The target was a small bacterial CPxCG-related zinc finger protein, or possibly one domain of it. Its binding site centered on a helix in which hydrophobic side chains lay among acidic ones, with loops alongside.

Target sequence: MNRIDRAFDTRPDLEREWLQDNTWCDACGEADLGMTSPYEYEQDGRIYVEGQCRRCGRQVRSEVKVENAG

Starting antibody Fv: VH: EVQLVESGGGLIQPGGSLRLSCAASGFIVSRYYFSWVRQAPGKGLEWVSVIGRRRRGKYADSVKGRFTISRDNSKNTLYLQMSSLRAEDTAVYYCARLYSLYLEYWGQGTMVTVSS VL: DIQMTQSPFTLSASVGDRVTITCRASQSISNYLNWYQQKPGKAPKLLIYAAYPSFSGVPSRFSGSESGTDFTLTISSLQPEDFATYYCQQAWKVPFTFGQGTKVEIK

Predicted complex (target, then binder):
């Protein structure tokens, strides 16, 4: 419920491309269509990047997986 | 099982051209980014190139304008086209799969020797 | 370009020793630092990514840490199979750059 904005644009260029490319669109039923207008936030201890599907414009959200962060 | 197999290395004279191939198996190439990394005999690792999904390659300054990274998703294969080869390009060339920013799986390499 | 200065170049140690390898970045790279292991005649293998997390299948004796622009790979109890050369690599900015390597020799 509570959501904390994060600074997506501080990530390296290639990582930002990767996060925008690796999407799942429920409306299209297809992976990797990509997103536009990405923004990043934290919710319930998880980090998300959210935007609009490049094909259909509907909302898509990807979880940024952080394994064993110190 | 994830595998990357490089081929196309060999002996070539300065100024020559070669195309290296990297055949991928156990995963779909179109879902990943890839780098070429090289290692001169007895020396350290040097990053050469990276390609994302939109087919724009990025290159080390030492190879920019001479090398072209590409992918053929229908063949599940990556390429490195090398031209205007120099003695300092002599190295084992590795193909590696990126997940985000880290080179998680590497091939065994193919040797390129540039010598008169 | 971001230079990665690795030390020592060569280190000799006994099985069971705690081994520490350091890598210094020429500028801030946040936690975008990876560690690789390479055995003679073999391709490198990823050990540590993003300064801390171990890659899949990496023994728990390998760990990473950072302080500012200094990064450390630690092997808590050296094993015979850890004879290898270790490389750091920054992933902050293209061109990606590696340290010159640290060869670990087992006595």
């Amino acid at each position: 419920m509570n959501r904390i904005d994060r600074a997506f644009d501080t990530r390296p260029d290639l990582e930002r491309e990767w996060l925008q490319d690796n999407t799942w669109c429920d409306a299209c039923g297809e992976a990797d269509l990509g997103m536009t207008s990405p923004y990043e936030y934290e919710q319930d201890g998880r980090i998300y990047v959210e935007g609009q599907c490049r094909r259909c414009g509907r909302q898509v959200r990807s979880e940024v997986k952080v394994e064993n962060a110190g | 099982e994830v595998q990357l197999v490089e081929s196309g290395g060999g002996l070539i004279q300065p100024g020559g051209s070669l195309r290296l191939s990297c055949a991928a198996s156990g995963f779909i190439v179109s879902r990943y980014y890839f780098s070429w990394v090289r290692q001169a005999p007895g020396k350290g690792l040097e990053w050469v190139s990276v390609i994302g999904r939109r087919r724009r390659g990025k290159y080390a300054d030492s190879v920019k304008g001479r090398f072209t990274i590409s992918r053929d998703n229908s063949k599940n294969t990556l390429y490195l086209q090398m031209s205007s080869l120099r003695a300092e390009d002599t190295a084992v060339y590795y193909c590696a799969r990126l997940y985000s920013l880290y080179l998680e799986y590497w091939g065994q390499g193919t040797m390129v020797t540039v010598s008169s | 370009d971001i230079q990665m200065t690795q030390s020592p170049f060569t280190l000799s140690a006994s099985v069971g020793d705690r081994v520490t390898i350091t890598c210094r970045a020429s500028q801030s790279i946040s936690n975008y630092l990876n560690w690789y292991q390479q055995k003679p005649g073999k391709a490198p293998k990823l050990l540590i990514y993003a300064a801390y997390p171990s890659f899949s299948g990496v023994p728990s004796r390998f760990s990473g840490s950072e302080s500012g622009t200094d990064f450390t790979l630690t092997i808590s109890s050296l094993q015979p199979e850890d004879f290898a050369t270790y490389y750091c690599q920054q992933a902050w900015k293209v061109p990606f750059t590696f340290g010159q390597g640290t060869k670990v020799e087992i006595k």

Binder residues are marked HC (heavy chain) or LC (light chain) and numbered sequentially along each chain. All structures and binding outcomes were predicted, not measured. Each variant was compared with the parent sequence, the best design up to that point, and only improvements were carried forward.

HC S100N altered a CDR-H3 serine that rested against target Trp18. Introducing it left the predicted affinity essentially unchanged. The asparagine kept that contact and hydrogen-bonded to target Glu15, a gain perhaps offset by the cost of removing water from both polar groups.

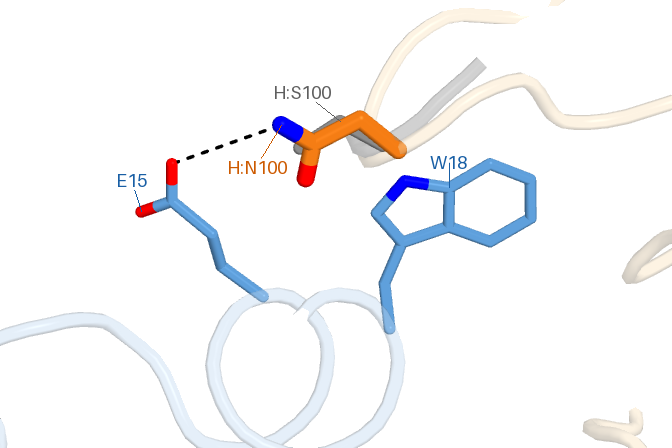
HC S100N is shown with the old side chain in gray, the new one in orange, and target Glu15 and Trp18 in blue. In every panel, a dashed line is a polar contact in that particular model; only those that persist from model to model count as bonds in the text.

HC R53Q replaced a CDR-H2 arginine that formed a salt bridge with target Asp32 and a hydrogen bond to the backbone of target Asp21. All told, the variant was predicted to bind about as well. Glutamine stayed against Asp21 and hydrogen-bonded to target Asn22, which may have compensated.

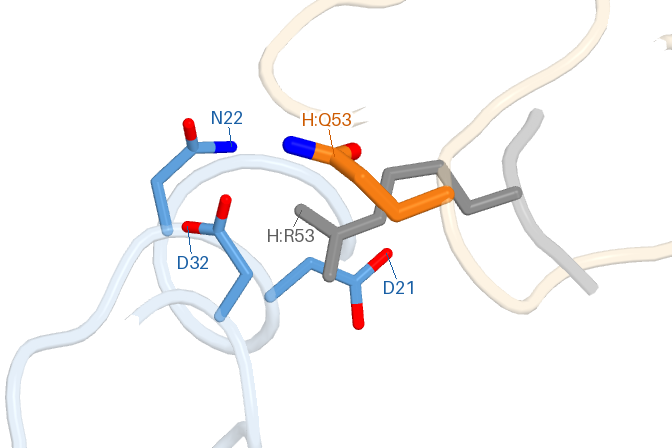
HC R53Q is shown with target Asp21, Asn22 and Asp32.

HC R31W replaced the CDR-H1 arginine that also paired with target Asp32. Once it was introduced, the Fv became a weaker binder in the model. Tryptophan only grazed target Asn22 and Asp32, suggesting that bulk could not substitute for charge pairing here.

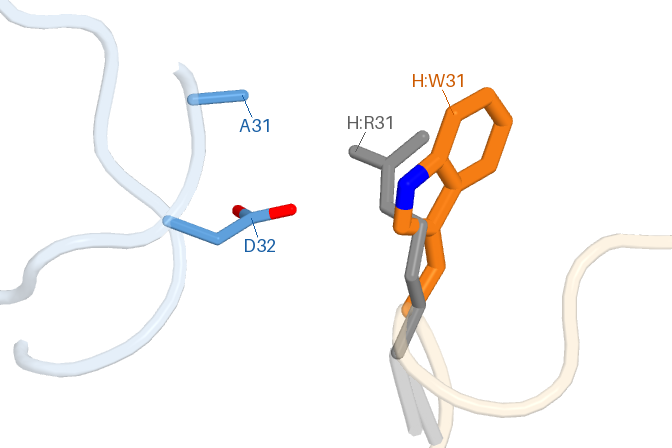
HC R31W is shown with target Ala31 and Asp32.

HC R53Q was then combined with LC A91V, changing the arginine that engaged target Asp21 and Asp32 and a CDR-L3 alanine that brushed target Pro12. For predicted binding, the pair was harmful. Glutamine behaved as before and valine made little contact, so the contacts did not explain the decline.

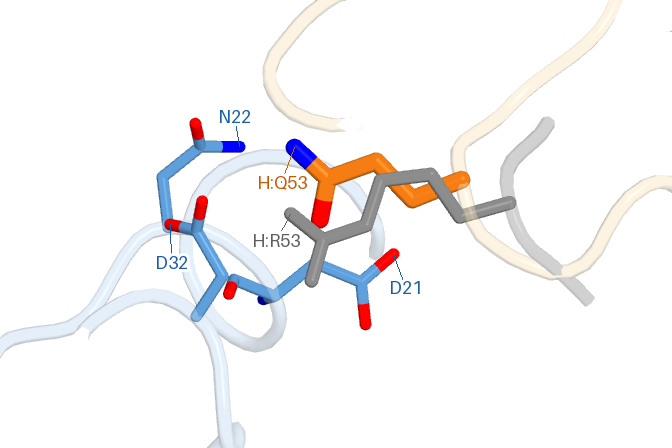
HC R53Q in the paired variant is shown with target Asp21, Asn22 and Asp32.

LC Y52Q changed a CDR-L2 tyrosine in marginal contact with target Asn68 and Gly70. The variant was predicted to perform on par with the parent sequence. Glutamine made no lasting contact, and the ring had probably contributed little.

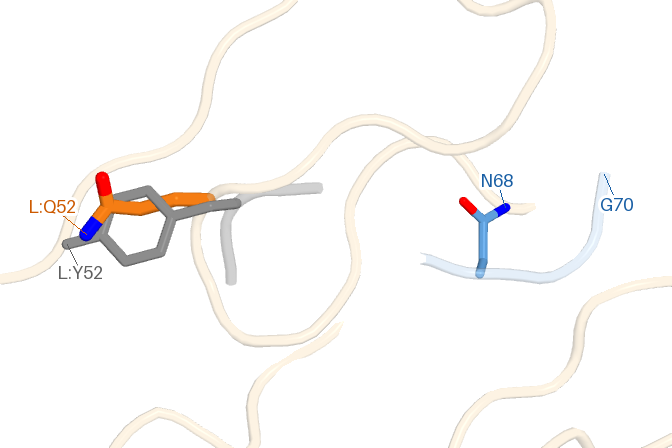
LC Y52Q is shown with target Asn68 and Gly70.

HC G52T added a side chain at a CDR-H2 position with no stable target contact. Introduced into the binder, it improved the computed affinity and joined the parent sequence. Threonine lay against target Glu17 and hydrogen-bonded to it. This apparently outweighed the loss of HC Tyr33 packing against target Leu14 and of the salt bridge between HC Arg53 and target Asp32.

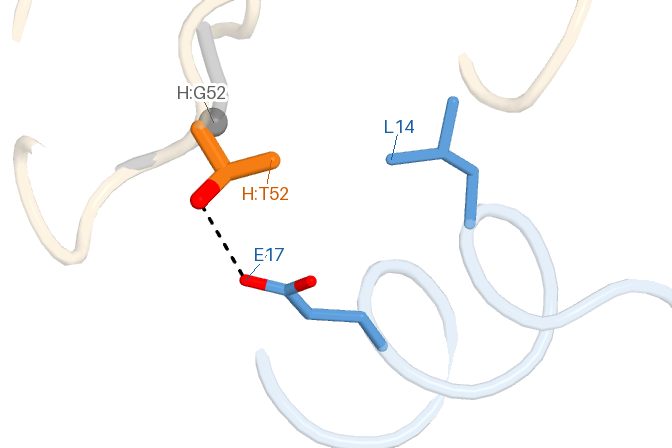
HC G52T is shown with target Leu14 and Glu17.

HC K58L replaced a CDR-H2 lysine that did not consistently reach the target. Introducing it increased the predicted affinity, and it was retained. Leucine settled against target Leu14, plausibly helping to bury that hydrophobic side chain. HC Arg53 regained its salt bridge, while HC Tyr33 traded contacts with target Glu17 and Asp21 for packing and a backbone hydrogen bond at Leu14.

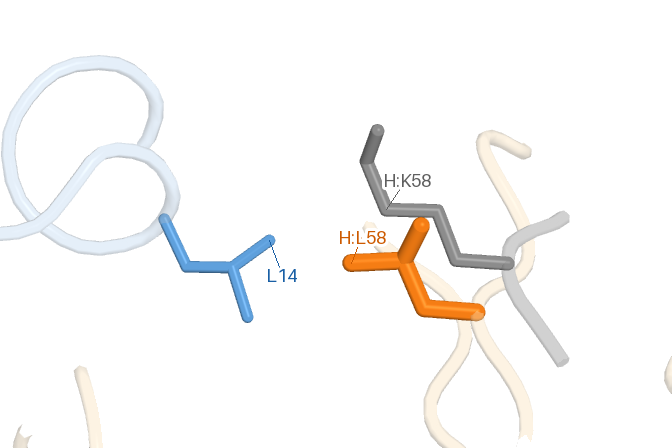
HC K58L is shown with target Leu14.

HC R53Q was next paired with LC F96W. The arginine contacted target Trp18, Asp21 and Asp32, and the CDR-L3 phenylalanine lay against target Leu14. All told, the variant was predicted to bind more strongly, and both edits were kept. Glutamine made only light contacts, while tryptophan remained on Leu14. Elsewhere, the HC Arg31 backbone hydrogen-bonded to target Asn22, and LC Tyr52 met target Ala69. The larger ring may have covered Leu14 better, but neither edit was tested alone in this parent sequence.

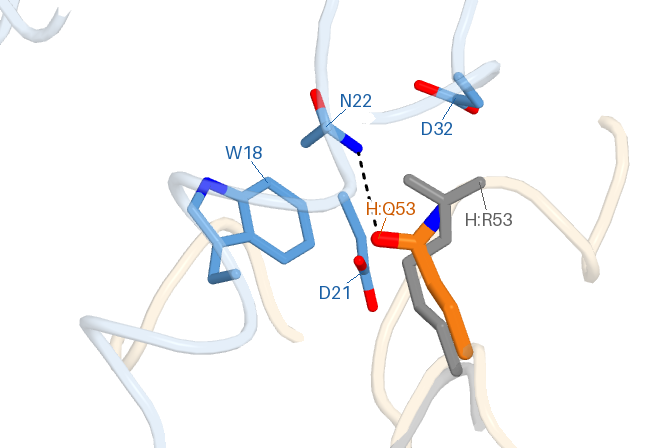
HC R53Q is shown with target Trp18, Asp21, Asn22 and Asp32.

HC Y33S replaced a CDR-H1 tyrosine that packed against target Leu14 and Trp18 and hydrogen-bonded to their backbones. With this edit, the Fv became a weaker predicted binder. Serine held no steady contact, probably being too short to reach the helix, and LC Tyr52 left target Ala69.

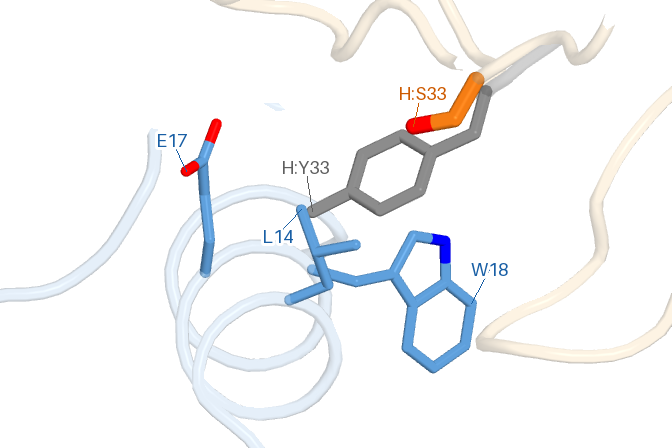
HC Y33S is shown with target Leu14, Glu17 and Trp18.

HC Q53F changed the glutamine that skimmed target Trp18, Asp21, Asn22 and Asp32. For modelled binding, it was very harmful. Phenylalanine packed against the first three, but HC Arg31 lost its bond to target Asn22 and LC Tyr52 its contact with target Ala69. A rigid, nonpolar ring probably suited this largely polar spot less well than arginine or glutamine.

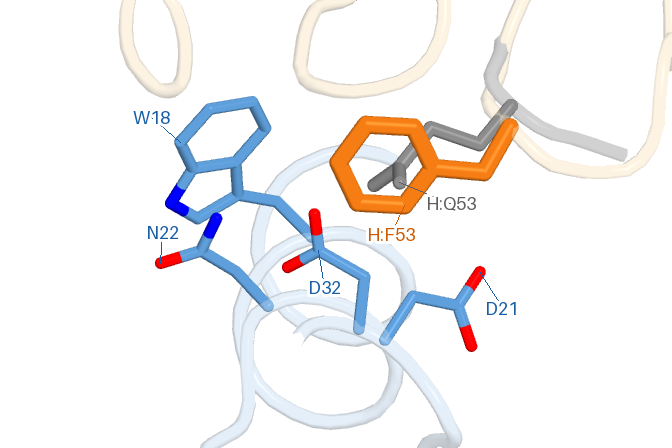
HC Q53F is shown with target Trp18, Asp21, Asn22 and Asp32.

HC Y33M again replaced the tyrosine spanning target Leu14 and Trp18. In the prediction, the variant performed on par with the parent sequence. Methionine retained only the Trp18 packing. Taken with the serine result, this suggested that hydrophobic reach mattered more than the tyrosine's hydrogen bonds.

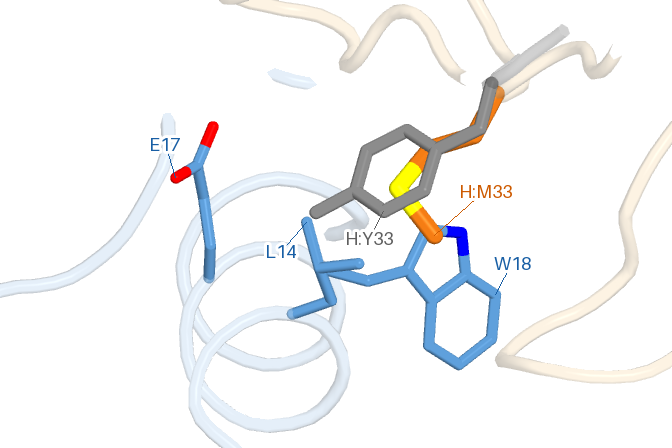
HC Y33M is shown with target Leu14, Glu17 and Trp18.

LC A91V, now alone, enlarged the alanine at the edge of target Pro12. Introduced into the binder, it roughly conserved the predicted affinity. Valine still scarcely reached Pro12, and LC Tyr52 lost contact with target Ala69. The contrast with the earlier pairing suggested that the edit's effect depended on the surrounding sequence.

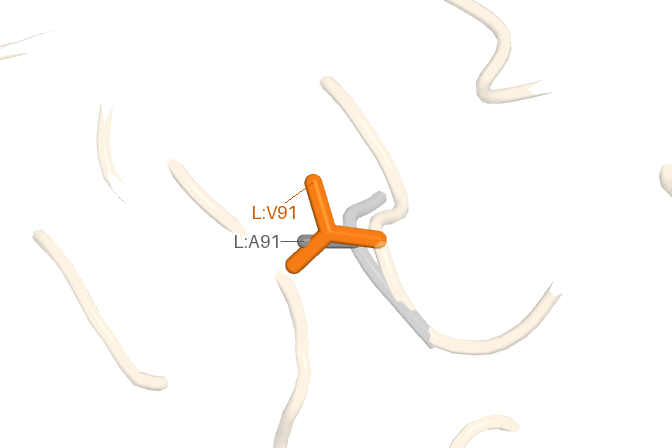
LC A91V is shown with no target residue close enough to be drawn.

HC L101H replaced a CDR-H3 leucine nestled against target Pro12, Leu14 and Glu15. Introducing it sharply decreased the predicted affinity. Histidine only brushed Glu15, HC Tyr33 shifted from Leu14 toward target Glu17 and Asp21, and HC Arg54 stopped packing against Glu17. The polar ring probably could not fill the leucine's place in the hydrophobic center of the interface.

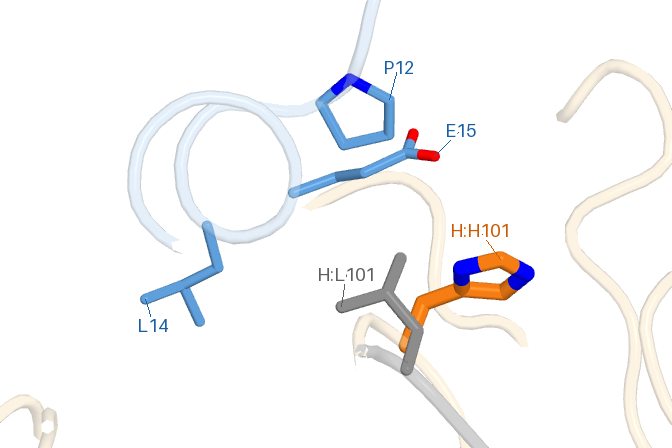
HC L101H is shown with target Pro12, Leu14 and Glu15.

LC A50H changed a CDR-L2 alanine that sat against target Glu67. All told, the variant was expected to bind more weakly. Histidine found no stable contact, HC Tyr33 exchanged target Leu14 for Asp21, and HC Arg54 lost its packing against target Glu17. The larger side chain may have disturbed how the Fv was seated.

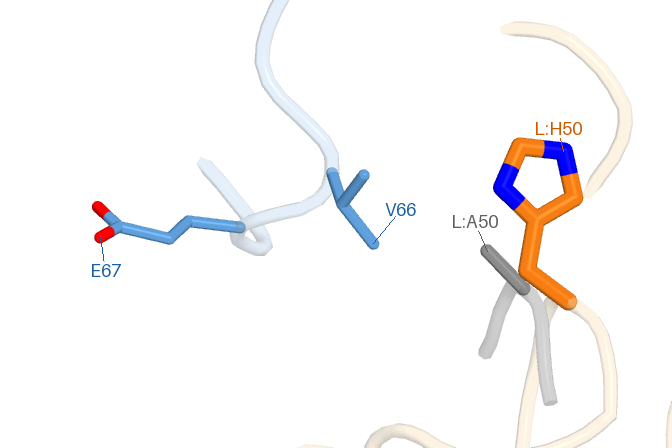
LC A50H is shown with target Val66 and Glu67.

HC S100N was repeated in the current parent sequence, where the serine still touched target Trp18. Once it was introduced, the Fv was predicted to be neither a tighter nor a weaker binder. Asparagine again added a hydrogen bond to target Glu15, apparently of little net value, while LC Tyr52 left target Ala69.

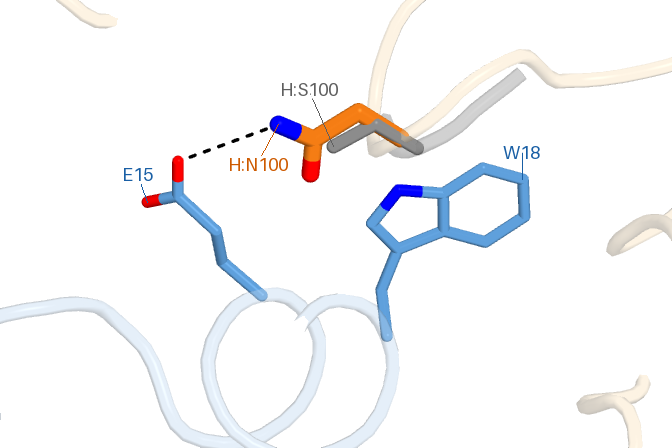
HC S100N is shown with target Glu15 and Trp18.

HC R54Y replaced a CDR-H2 arginine that formed salt bridges with target Glu17 and Asp21 while lying near the target's own Arg54. For predicted binding, the edit was very harmful. Tyrosine contacted Asp21 and hydrogen-bonded to the backbone of target Asp32, but both bridges disappeared, as did one between HC Arg56 and target Asp13. HC Tyr33 also moved from target Leu14 to Asp21. The arginine's attraction to the acidic helix seemed to outweigh any repulsion from the nearby positive charge.

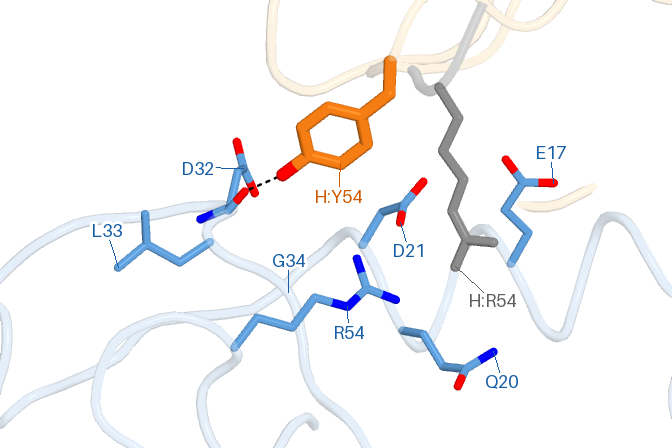
HC R54Y is shown with target residues including Glu17, Asp21, Asp32 and Arg54.

LC N31G and LC Y52S together changed a CDR-L1 asparagine hydrogen-bonded to target Glu67 and the tyrosine resting on target Ala69. The variant's computed performance was on par with the parent sequence. Glycine only grazed target Asn68 and serine made no persistent contact, suggesting that both original interactions were dispensable.

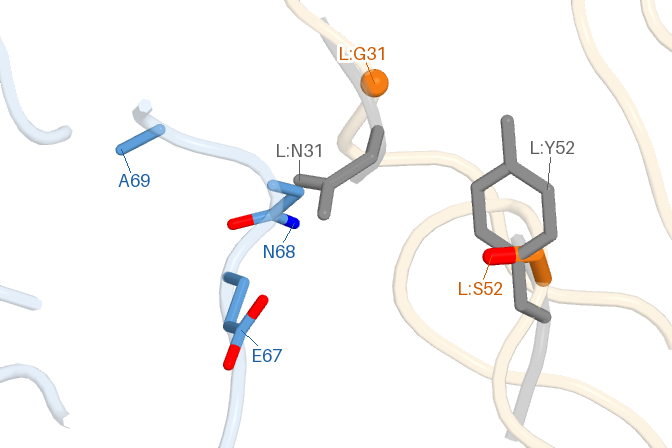
LC N31G and LC Y52S are shown with target Glu67, Asn68 and Ala69.

The best design carried HC G52T, HC R53Q, HC K58L and LC F96W. It was predicted to bind far better than the starting Fv, and its interface was modelled with confidence.

Final sequence: VH: EVQLVESGGGLIQPGGSLRLSCAASGFIVSRYYFSWVRQAPGKGLEWVSVITQRRRGLYADSVKGRFTISRDNSKNTLYLQMSSLRAEDTAVYYCARLYSLYLEYWGQGTMVTVSS VL: DIQMTQSPFTLSASVGDRVTITCRASQSISNYLNWYQQKPGKAPKLLIYAAYPSFSGVPSRFSGSESGTDFTLTISSLQPEDFATYYCQQAWKVPWTFGQGTKVEIK

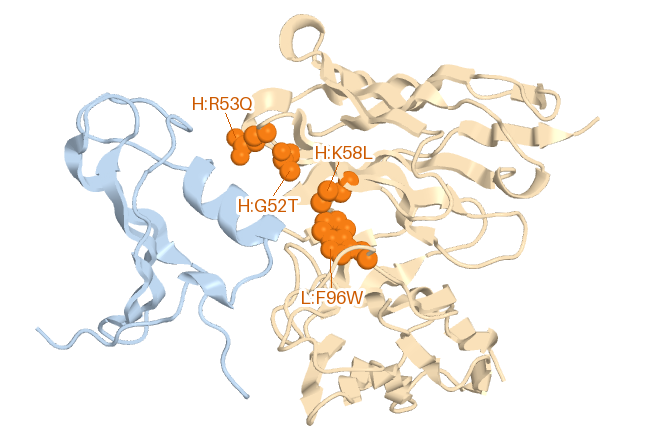
The final complex is shown with the target in pale blue, the binder in pale orange, and side chains that differ from the start as orange spheres.

Overall, the predictions favored a binder that covered target Pro12, Leu14 and Trp18 with hydrophobic side chains. That meant leucine at HC 101 and HC 58, and a long side chain such as tyrosine or methionine at HC 33. Aromatic residues at HC 99 and LC 32, 92 and 96 completed the cover, although none was tested alone. Around this center, the predictions favored partners for the target's acidic residues: threonine at HC 52 for Glu17, arginine at HC 54 for Glu17 and Asp21, and arginine at HC 31 for Asp32.

They disfavored exchanging those arginines for aromatic residues, shortening HC 33 to serine, placing phenylalanine at HC 53, or putting histidine at HC 101 or in place of the small LC Ala50. HC 100, LC 31 and LC 52 tolerated the edits tried, and an extra hydrogen bond or contact did not by itself ensure better predicted binding.